The target is a bacterial CBS domain-containing protein, with this sequence: MSVGRICTRVTHTAAGDESVRQAARRMAEHHVGTVVVVDEASRPIGMLTDRDIAVRLVAPALDPNVTTVAEIMSKPIHSVGEETAIESALRGMAGASVRRAVVTDEKGKLVGILSLDDLLELLTEEVEAIGALVRSQERRPALHG

The starting design is a minibinder of 63 residues: QKKSDEDLKRIKKYFARFMKHAALIAEFMIENGFDDETIRKFQEIISKKMEKLQKLLEELEER

Predicted structure:
């Protein structure tokens, strides 16, 4: 079971040199609180959250029209390859004390984000699979004649 | 050999995988500072699911 299979692949991005105002508008338009900051080759270089904006832009009264995403974004990010086994990724996230991992392809380009919600969905799928297998056995005749 | 033995082996394999993933997620929650109440509720939910699935597995093994 790979990270690429269970991660959230629909992600929103920002350029490091774009203004925080532009990134915040994108968050509002798409109803998201986090964007992945990428370079020109779509490689993740940081993350920007609505908390980052509140704490690092609004609190110190910086101008959102001139302050860049790169100036206030969170770094370094925790990344994991999409073909990584989910167990390995979980151990890595626990060890690094991170709640999200950015998922990349073999060229280092952004594929998606792995979060707690994706992990809980995995458990839900596993319980449902077990239940389905058990129910398929209940229709069989007993073998103990 | 029977097909039911293969299916039971598959059920046990999925069960072990679920246990492993639940344990890793619990560790993830601990290392990320989730409060004790949230972690206990998660573990309680997992334990209840495990008891139910274990009972079903035991019933299948008796048949």
């Amino acid at each position: 079971m790979s990270v690429g299979r269970i991660c959230t692949r629909v992600t929103h991005t920002a350029a490091g040199d774009e203004s925080v105002r532009q990134a915040a508008r994108r968050m509002a338009e798409h109803h998201v609180g986090t964007v992945v900051v990428v370079d020109e080759a779509s490689r993740p270089i940081g993350m920007l959250t609505d908390r980052d904006i509140a704490v690092r832009l609004v609190a110190p009264a910086l101008d959102p029209n001139v302050t860049t995403v790169a100036e206030i974004m969170s770094k370094p990010i925790h990344s994991v390859g999409e073909e990584t086994a989910i167990e390995s990724a979980l151990r890595g996230m626990a060890g690094a004390s991170v709640r999200r991992a950015v998922v990349t392809d073999e060229k280092g380009k952004l594929v998606g984000i792995l979060s707690l919600d994706d992990l809980l969905e995995l458990l839900t799928e596993e319980v449902e699979a077990i239940g389905a297998l058990v129910r398929s056995q209940e229709r069989r005749p007993a073998l103990h004649g | 050999q029977k097909k039911s033995d293969e299916d039971l082996k598959r059920i046990k394999k999925y069960f072990a995988r679920f246990m492993k993933h639940a344990a890793l997620i619990a560790e993830f929650m601990i290392e990320n500072g989730f409060d004790d109440e949230t972690i206990r509720k998660f573990q309680e939910i997992i334990s209840k699911k495990m008891e139910k699935l274990q009972k079903l597995l035991e019933e299948l093994e008796e048949r």

The site is mostly helical. Target residues Leu90, Met93, Leu116, Leu119, Leu120, Leu123, Val127, Ile130, Leu133 and Val134 form a long hydrophobic surface, accompanied by the charged Glu87, Arg91 and Glu126. A target loop carrying Ser97, Val98 and Arg99 lies at one end, with Gln137 and Arg140 at the other. The binder lays two helices along this surface, the first making most of the contacts.

All structures and effects on binding described here are inferred by computation, and none has been observed in an experiment. Each new design is compared with the working design, the best so far, which at first is the starting sequence.

What happens on changing serine 4 to arginine, near the start of the binder's first helix? The substitution is predicted to be harmless, with no gain. Serine only grazes target Gln137 and Arg140, and arginine does no more despite its length and positive charge. The working design keeps Ser4.

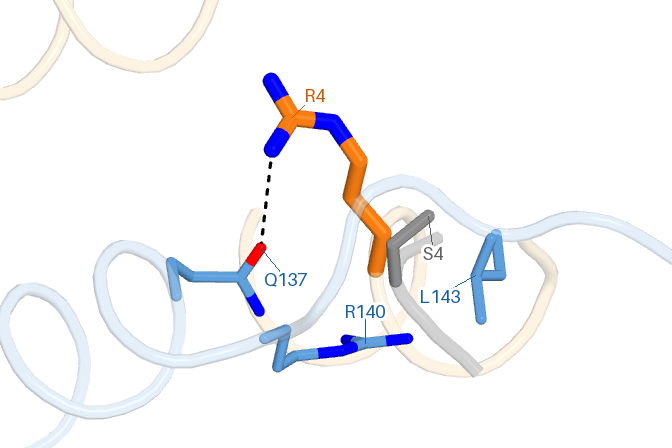
Serine 4 to arginine, with the old side chain in gray, the new one in orange, and target Gln137, Arg140 and Leu143 in blue. Throughout, dashed lines are the polar contacts of just the one model drawn; only those that persist from model to model count as bonds in the text.

How does the complex respond to histidine 21 to glycine, midway along the first helix? This is predicted to destabilize it greatly. Histidine rests against target Ile86, Glu87, Leu122 and Glu126 and hydrogen-bonds to both glutamates. With glycine, the binder cannot be placed reliably on the target. Losing a ring that offers both packing and polar bonds is a likely cause, although glycine may also loosen the helix. His21 stays.

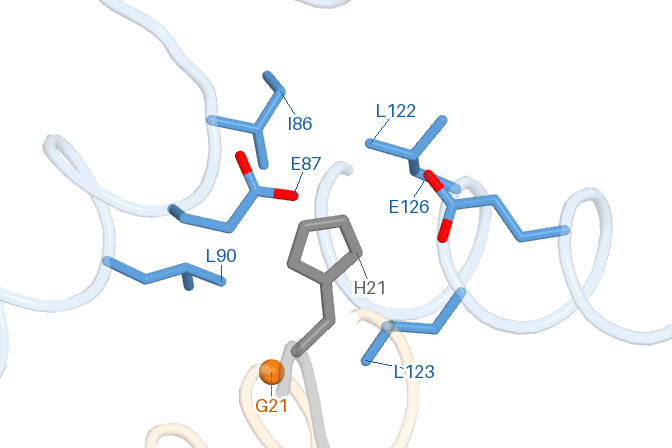
Histidine 21 to glycine, with target Ile86, Glu87, Leu122 and Glu126.

What about arginine 63 to glutamine, at the binder's C-terminus? Predicted stability is essentially unchanged. The faint contact between arginine and target Glu138 disappears, and glutamine finds no lasting partner. Elsewhere, binder Met29 meets target Leu116, while binder Glu59 comes near the similarly charged target Glu138. These shifts bring no net advantage, and the substitution is not kept.

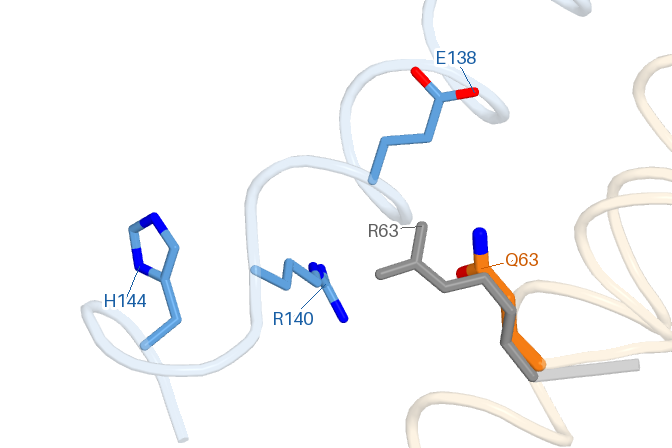
Arginine 63 to glutamine, with target Glu138, Arg140 and His144.

Does leucine 60 to methionine, late in the second helix, make a difference? It is predicted to be harmless but no improvement. Both side chains lie against target Val134 and Gln137, which suggests that either of these similarly sized hydrophobic residues can cover this edge of the site. Leu60 remains.

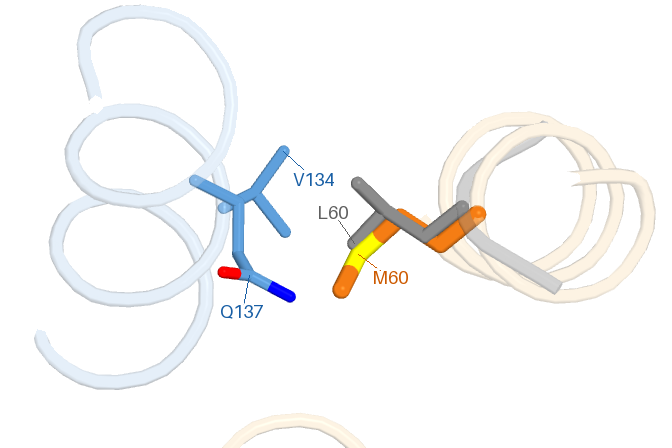
Leucine 60 to methionine, beside target Val134 and Gln137.

What follows from phenylalanine 18 to methionine in the first helix? The substitution is predicted to be harmful. The aromatic ring sits against target Leu123, Glu126 and Val127, whereas the methionine design yields no dependable bound arrangement. Methionine is also hydrophobic, but its thin, flexible chain probably cannot replace the broad, rigid face of the ring. The working design retains Phe18.

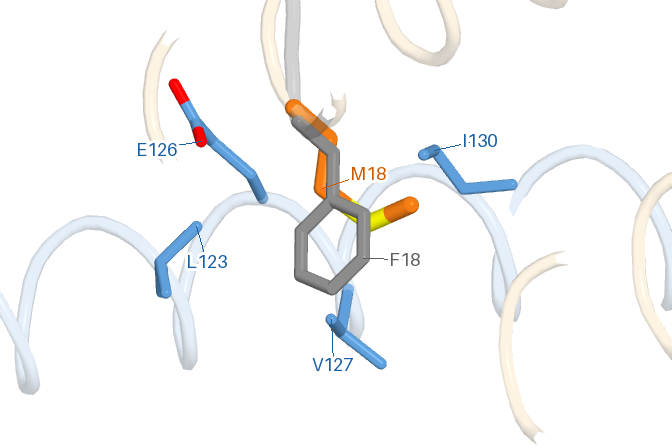
Phenylalanine 18 to methionine, with target Leu123, Glu126, Val127 and Ile130.

How does isoleucine 25 to phenylalanine fare, two turns farther along? It is predicted to destabilize the complex severely and is dropped. Isoleucine nestles among target Leu90, Leu119 and Leu123 in the hydrophobic middle of the site. The position of the binder becomes uncertain with phenylalanine, so there are no new contacts to read. A plausible explanation is that the ring is too large for the space between these leucines.

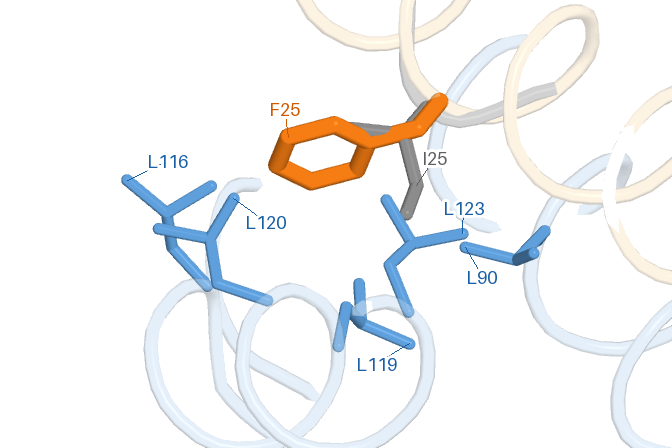
Isoleucine 25 to phenylalanine, among target Leu90, Leu116, Leu119, Leu120 and Leu123.

What is the effect of lysine 20 to leucine, also in the first helix? This substitution is predicted to stabilize the complex, and it enters the working design. Lysine lies against target Glu87 and forms a salt bridge with it, while leucine only brushes target Glu87 and Arg91. The contacts therefore do not explain the gain. Exposed salt bridges often contribute little, and leucine's strong preference for helices may count for more here.

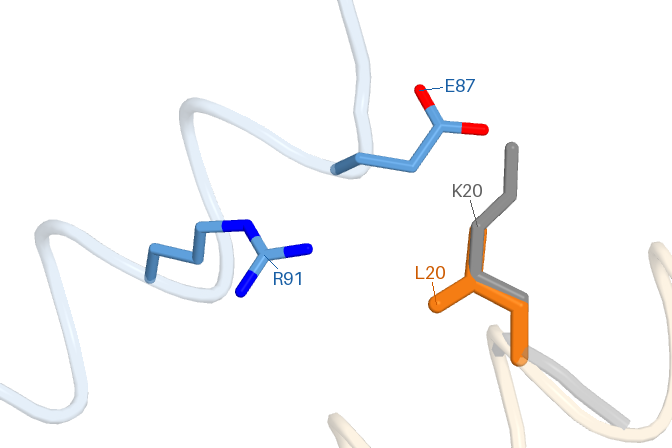
Lysine 20 to leucine, beside target Glu87 and Arg91.

And leucine 20 to isoleucine, at the same position? Relative to the new working design, it is predicted to be harmful. Leucine's light touch on target Glu87 and Arg91 gives way to no persistent contact, and binder Glu59 approaches the like charge of target Glu138. Isoleucine branches next to the backbone and suits helices less well, so shape may matter more here than hydrophobicity alone. Leu20 is kept.

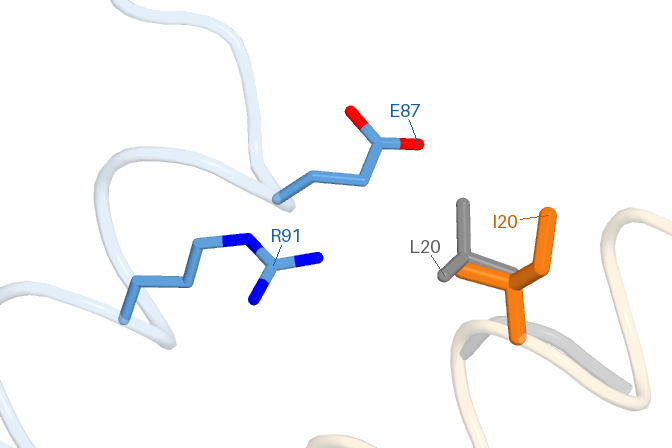
Leucine 20 to isoleucine, beside target Glu87 and Arg91.

What does phenylalanine 42 to tyrosine do in the second helix? The prediction is neutral. Either ring lies against target Leu120 and Leu123, and the added hydroxyl gains no hydrogen bond to the target. The shared aromatic ring seems to do the work, and Phe42 stays.

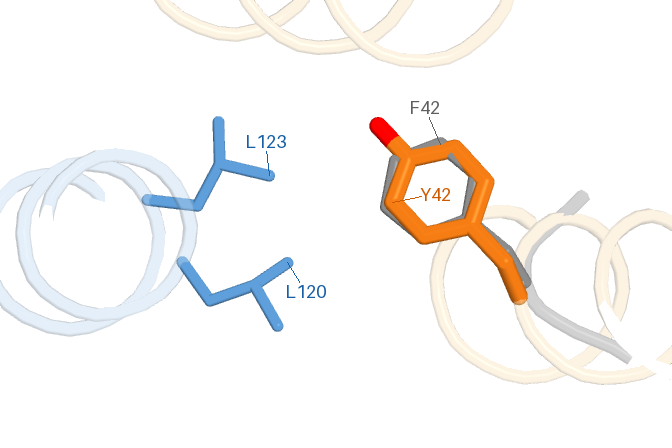
Phenylalanine 42 to tyrosine, with target Leu120 and Leu123.

Where the first helix ends, what comes of asparagine 32 to serine? It is predicted to stabilize the complex greatly, and Ser32 joins Leu20 in the working design. Asparagine fits against target Ser97, Val98 and Arg99 and hydrogen-bonds to the backbone of the latter two. Serine gives up the bond to the Arg99 backbone but preserves the packing, the bond to Val98, and a bond from its own backbone to Arg99.

Nearby, the backbone of binder Gly33 gains a hydrogen bond to target Arg99, and binder Phe28 now reaches target Leu90 and Leu119. The smaller side chain may let this end of the helix settle more closely onto the target.

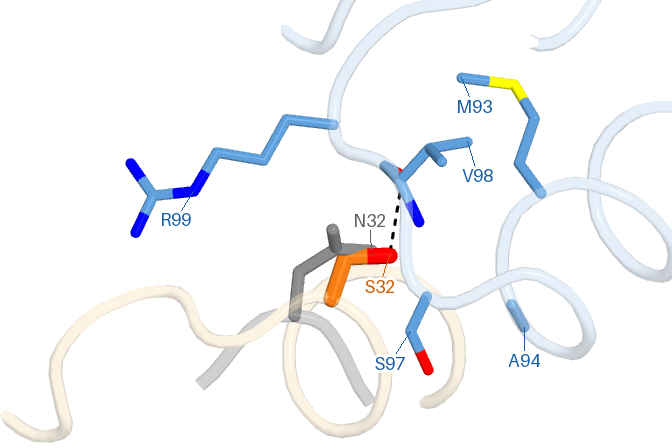
Asparagine 32 to serine, with target Met93, Ala94, Ser97, Val98 and Arg99.

Next door, how does glutamate 31 to alanine turn out? It is predicted to be harmless, without enough benefit to be kept. Alanine still touches target Ala94, and the hydrogen bond to target Ser97 survives because it comes from the binder's backbone. Farther away, binder Lys3 nears the positive target Arg140 and binder Leu56 leaves target Val134, with little apparent consequence.

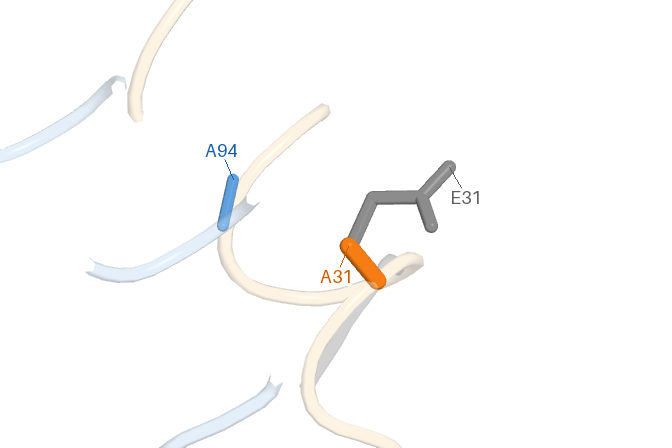
Glutamate 31 to alanine, beside target Ala94.

What happens with phenylalanine 28 to isoleucine, about a turn earlier? This is predicted to destabilize the complex. Phenylalanine spans target Leu90, Met93, Arg99, Leu116 and Leu119; isoleucine picks up Ala94 but misses Leu116 and Leu119. Binder Glu31 also loses its hold on target Ala94 and Ser97. New contacts elsewhere, including binder Ala22 with target Leu123, apparently fail to make up for the ring's reach. Phe28 remains.

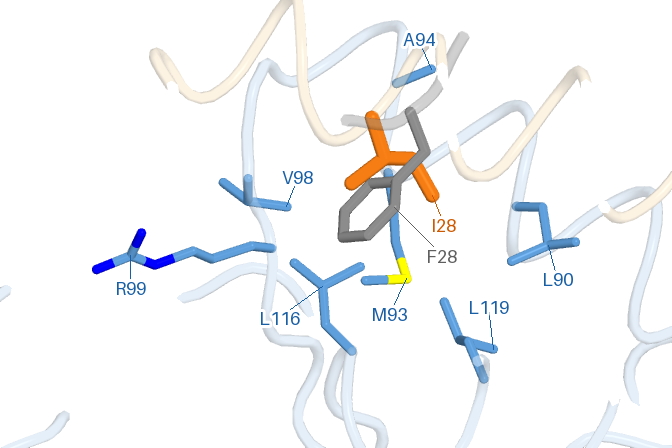
Phenylalanine 28 to isoleucine, with target Leu90, Met93, Ala94, Arg99, Leu116 and Leu119.

How does the design with serine 32 to isoleucine compare? The substitution is predicted to be very harmful and is discarded. Isoleucine touches only Arg99 of the target loop and makes none of serine's hydrogen bonds. Along the helix, binder His21 parts from target Glu87 and binder Leu24 from target Arg91. A bulky, branched group with no hydroxyl probably fits the loop poorly and shifts the helix.

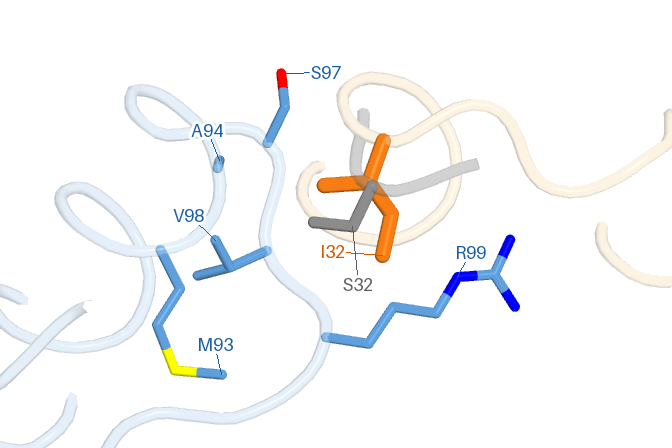
Serine 32 to isoleucine, with target Met93, Ala94, Ser97, Val98 and Arg99.

What about leucine 24 to phenylalanine, on the contact face of the first helix? A large destabilization is predicted, so Leu24 stays. Leucine lies against target Glu87, Leu90 and Arg91. The ring keeps the charged neighbors but loses Leu90, and binder Ile25 loses that leucine too. The extra bulk may hold the helix away from this hydrophobic spot.

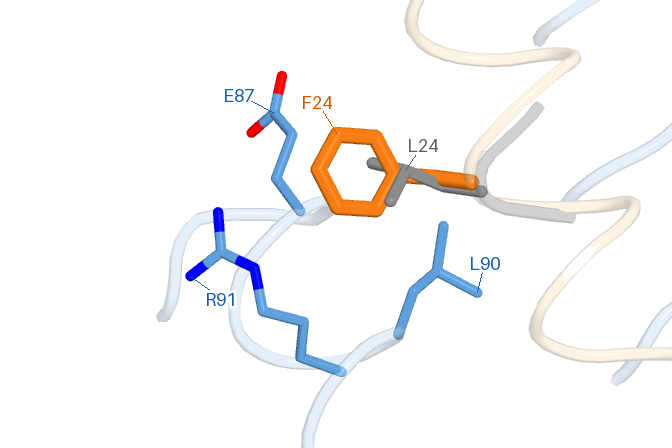
Leucine 24 to phenylalanine, with target Glu87, Leu90 and Arg91.

Does glutamate 31 to leucine change the picture? It is predicted neither to stabilize nor to destabilize the complex. Leucine has the same contact with target Ala94 and the same backbone hydrogen bond to target Ser97. Trading a charge for a hydrophobic group finds no new partner, and the working design keeps Glu31.

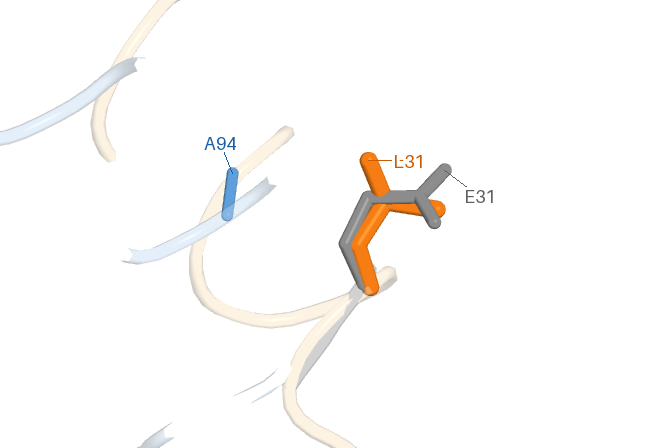
Glutamate 31 to leucine, beside target Ala94.

What is the result of serine 32 to aspartate? This substitution is predicted to destabilize the complex strongly. Serine sits against the target loop and bonds to its Val98 backbone, but with aspartate no trustworthy placement of the binder emerges. Although target Arg99 is close, a carboxylate is costly to bury and cannot donate a hydrogen bond to a backbone carbonyl, which may explain the loss. Ser32 is retained.

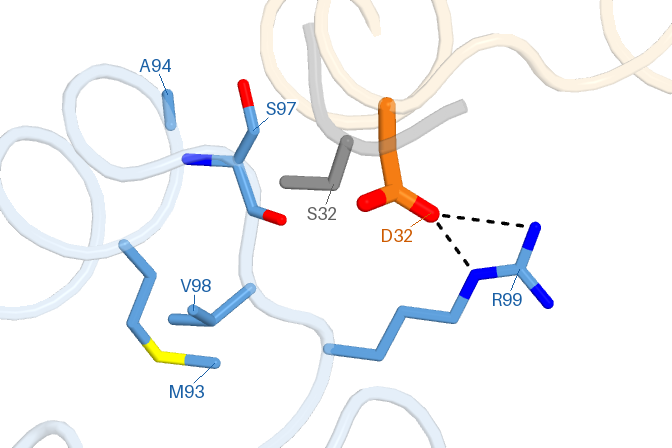
Serine 32 to aspartate, with target Met93, Ala94, Ser97, Val98 and Arg99.

In the loop between the binder's helices, what does phenylalanine 34 to aspartate do? It is predicted to be harmful. The ring rests on target Arg99 and Leu116, and aspartate replaces that packing with a salt bridge to Arg99. Meanwhile, binder Ser32 loses contact with target Ser97 and Val98, including its hydrogen bond to the latter. The charge pair seems to be worth less than what it displaces, and Phe34 stays.

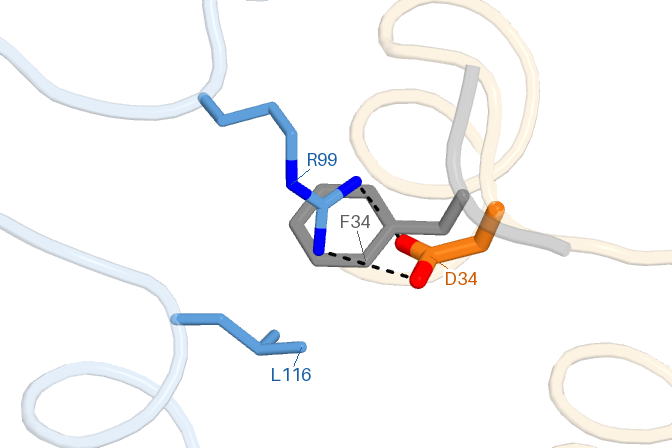
Phenylalanine 34 to aspartate, with target Arg99 and Leu116.

How does leucine 24 to alanine fare? It is predicted to be very harmful and is not adopted. Where leucine lies firmly against target Glu87, Leu90 and Arg91, alanine scarcely reaches the first two. Among other rearrangements, binder His21 loses target Glu87 and binder Ile25 loses target Leu90. Taken with the phenylalanine result, this suggests that position 24 needs a side chain close to leucine in size and shape.

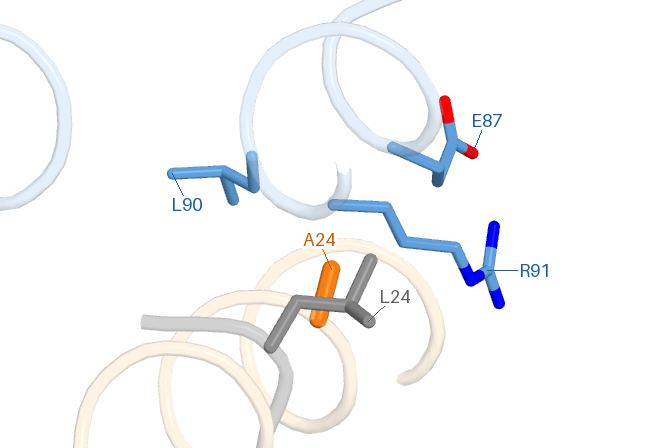
Leucine 24 to alanine, with target Glu87, Leu90 and Arg91.

What comes of glutamate 31 to tryptophan? The substitution is predicted to be harmless, with no advantage, and the working design stands. Even this large ring simply preserves the contact with target Ala94, while the backbone still bonds to target Ser97. Since glutamate, alanine, leucine and tryptophan behave alike, the position probably contributes mainly through its backbone and the base of its side chain.

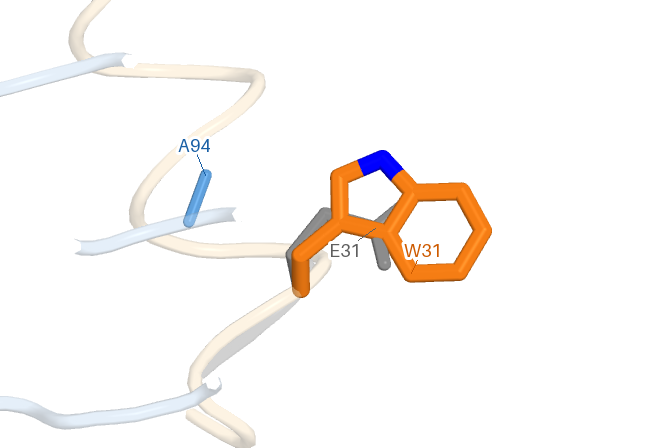
Glutamate 31 to tryptophan, beside target Ala94.

Which design comes out best overall? It combines lysine 20 to leucine with asparagine 32 to serine, and is predicted to form a far more stable complex than the starting design, with a confidently modelled interface.

Its sequence is: QKKSDEDLKRIKKYFARFMLHAALIAEFMIESGFDDETIRKFQEIISKKMEKLQKLLEELEER

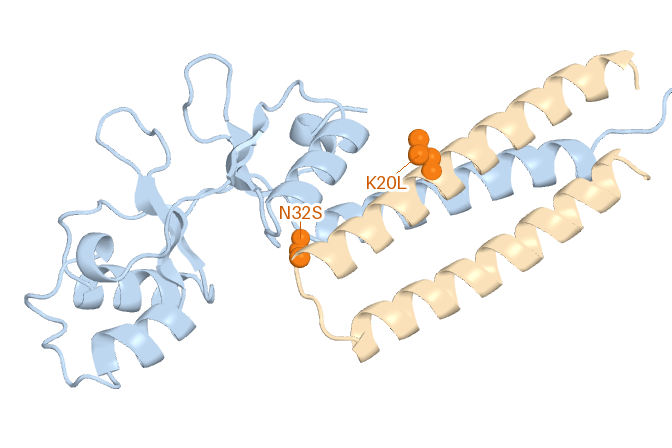
The whole final complex, with the target in pale blue, the binder in pale orange, and the substituted Leu20 and Ser32 as orange spheres.

What does this target want from a binder? The predictions favor a helix whose side chains closely match the hydrophobic surface: aromatic rings at binder positions 18 and 28, and medium-sized aliphatic residues, leucine and isoleucine, at 24 and 25. Amid these, they favor a histidine at 21 that bridges target Glu87 and Glu126. At the target loop, the preference is for a small, uncharged hydrogen-bonding residue at 32, backed by a ring at 34. Leucine is the best of the residues tried at 20, though it makes little contact.

The predictions argue against enlarging positions 24 or 25, cutting back 21 or 24, removing the rings at 18, 28 or 34, and placing a bulky or acidic residue at 32. They do not favor giving up packing for a salt bridge with target Arg99. Binder positions 4, 31, 42, 60 and 63 accept the substitutions tried, offering room for variation but no predicted gain in binding.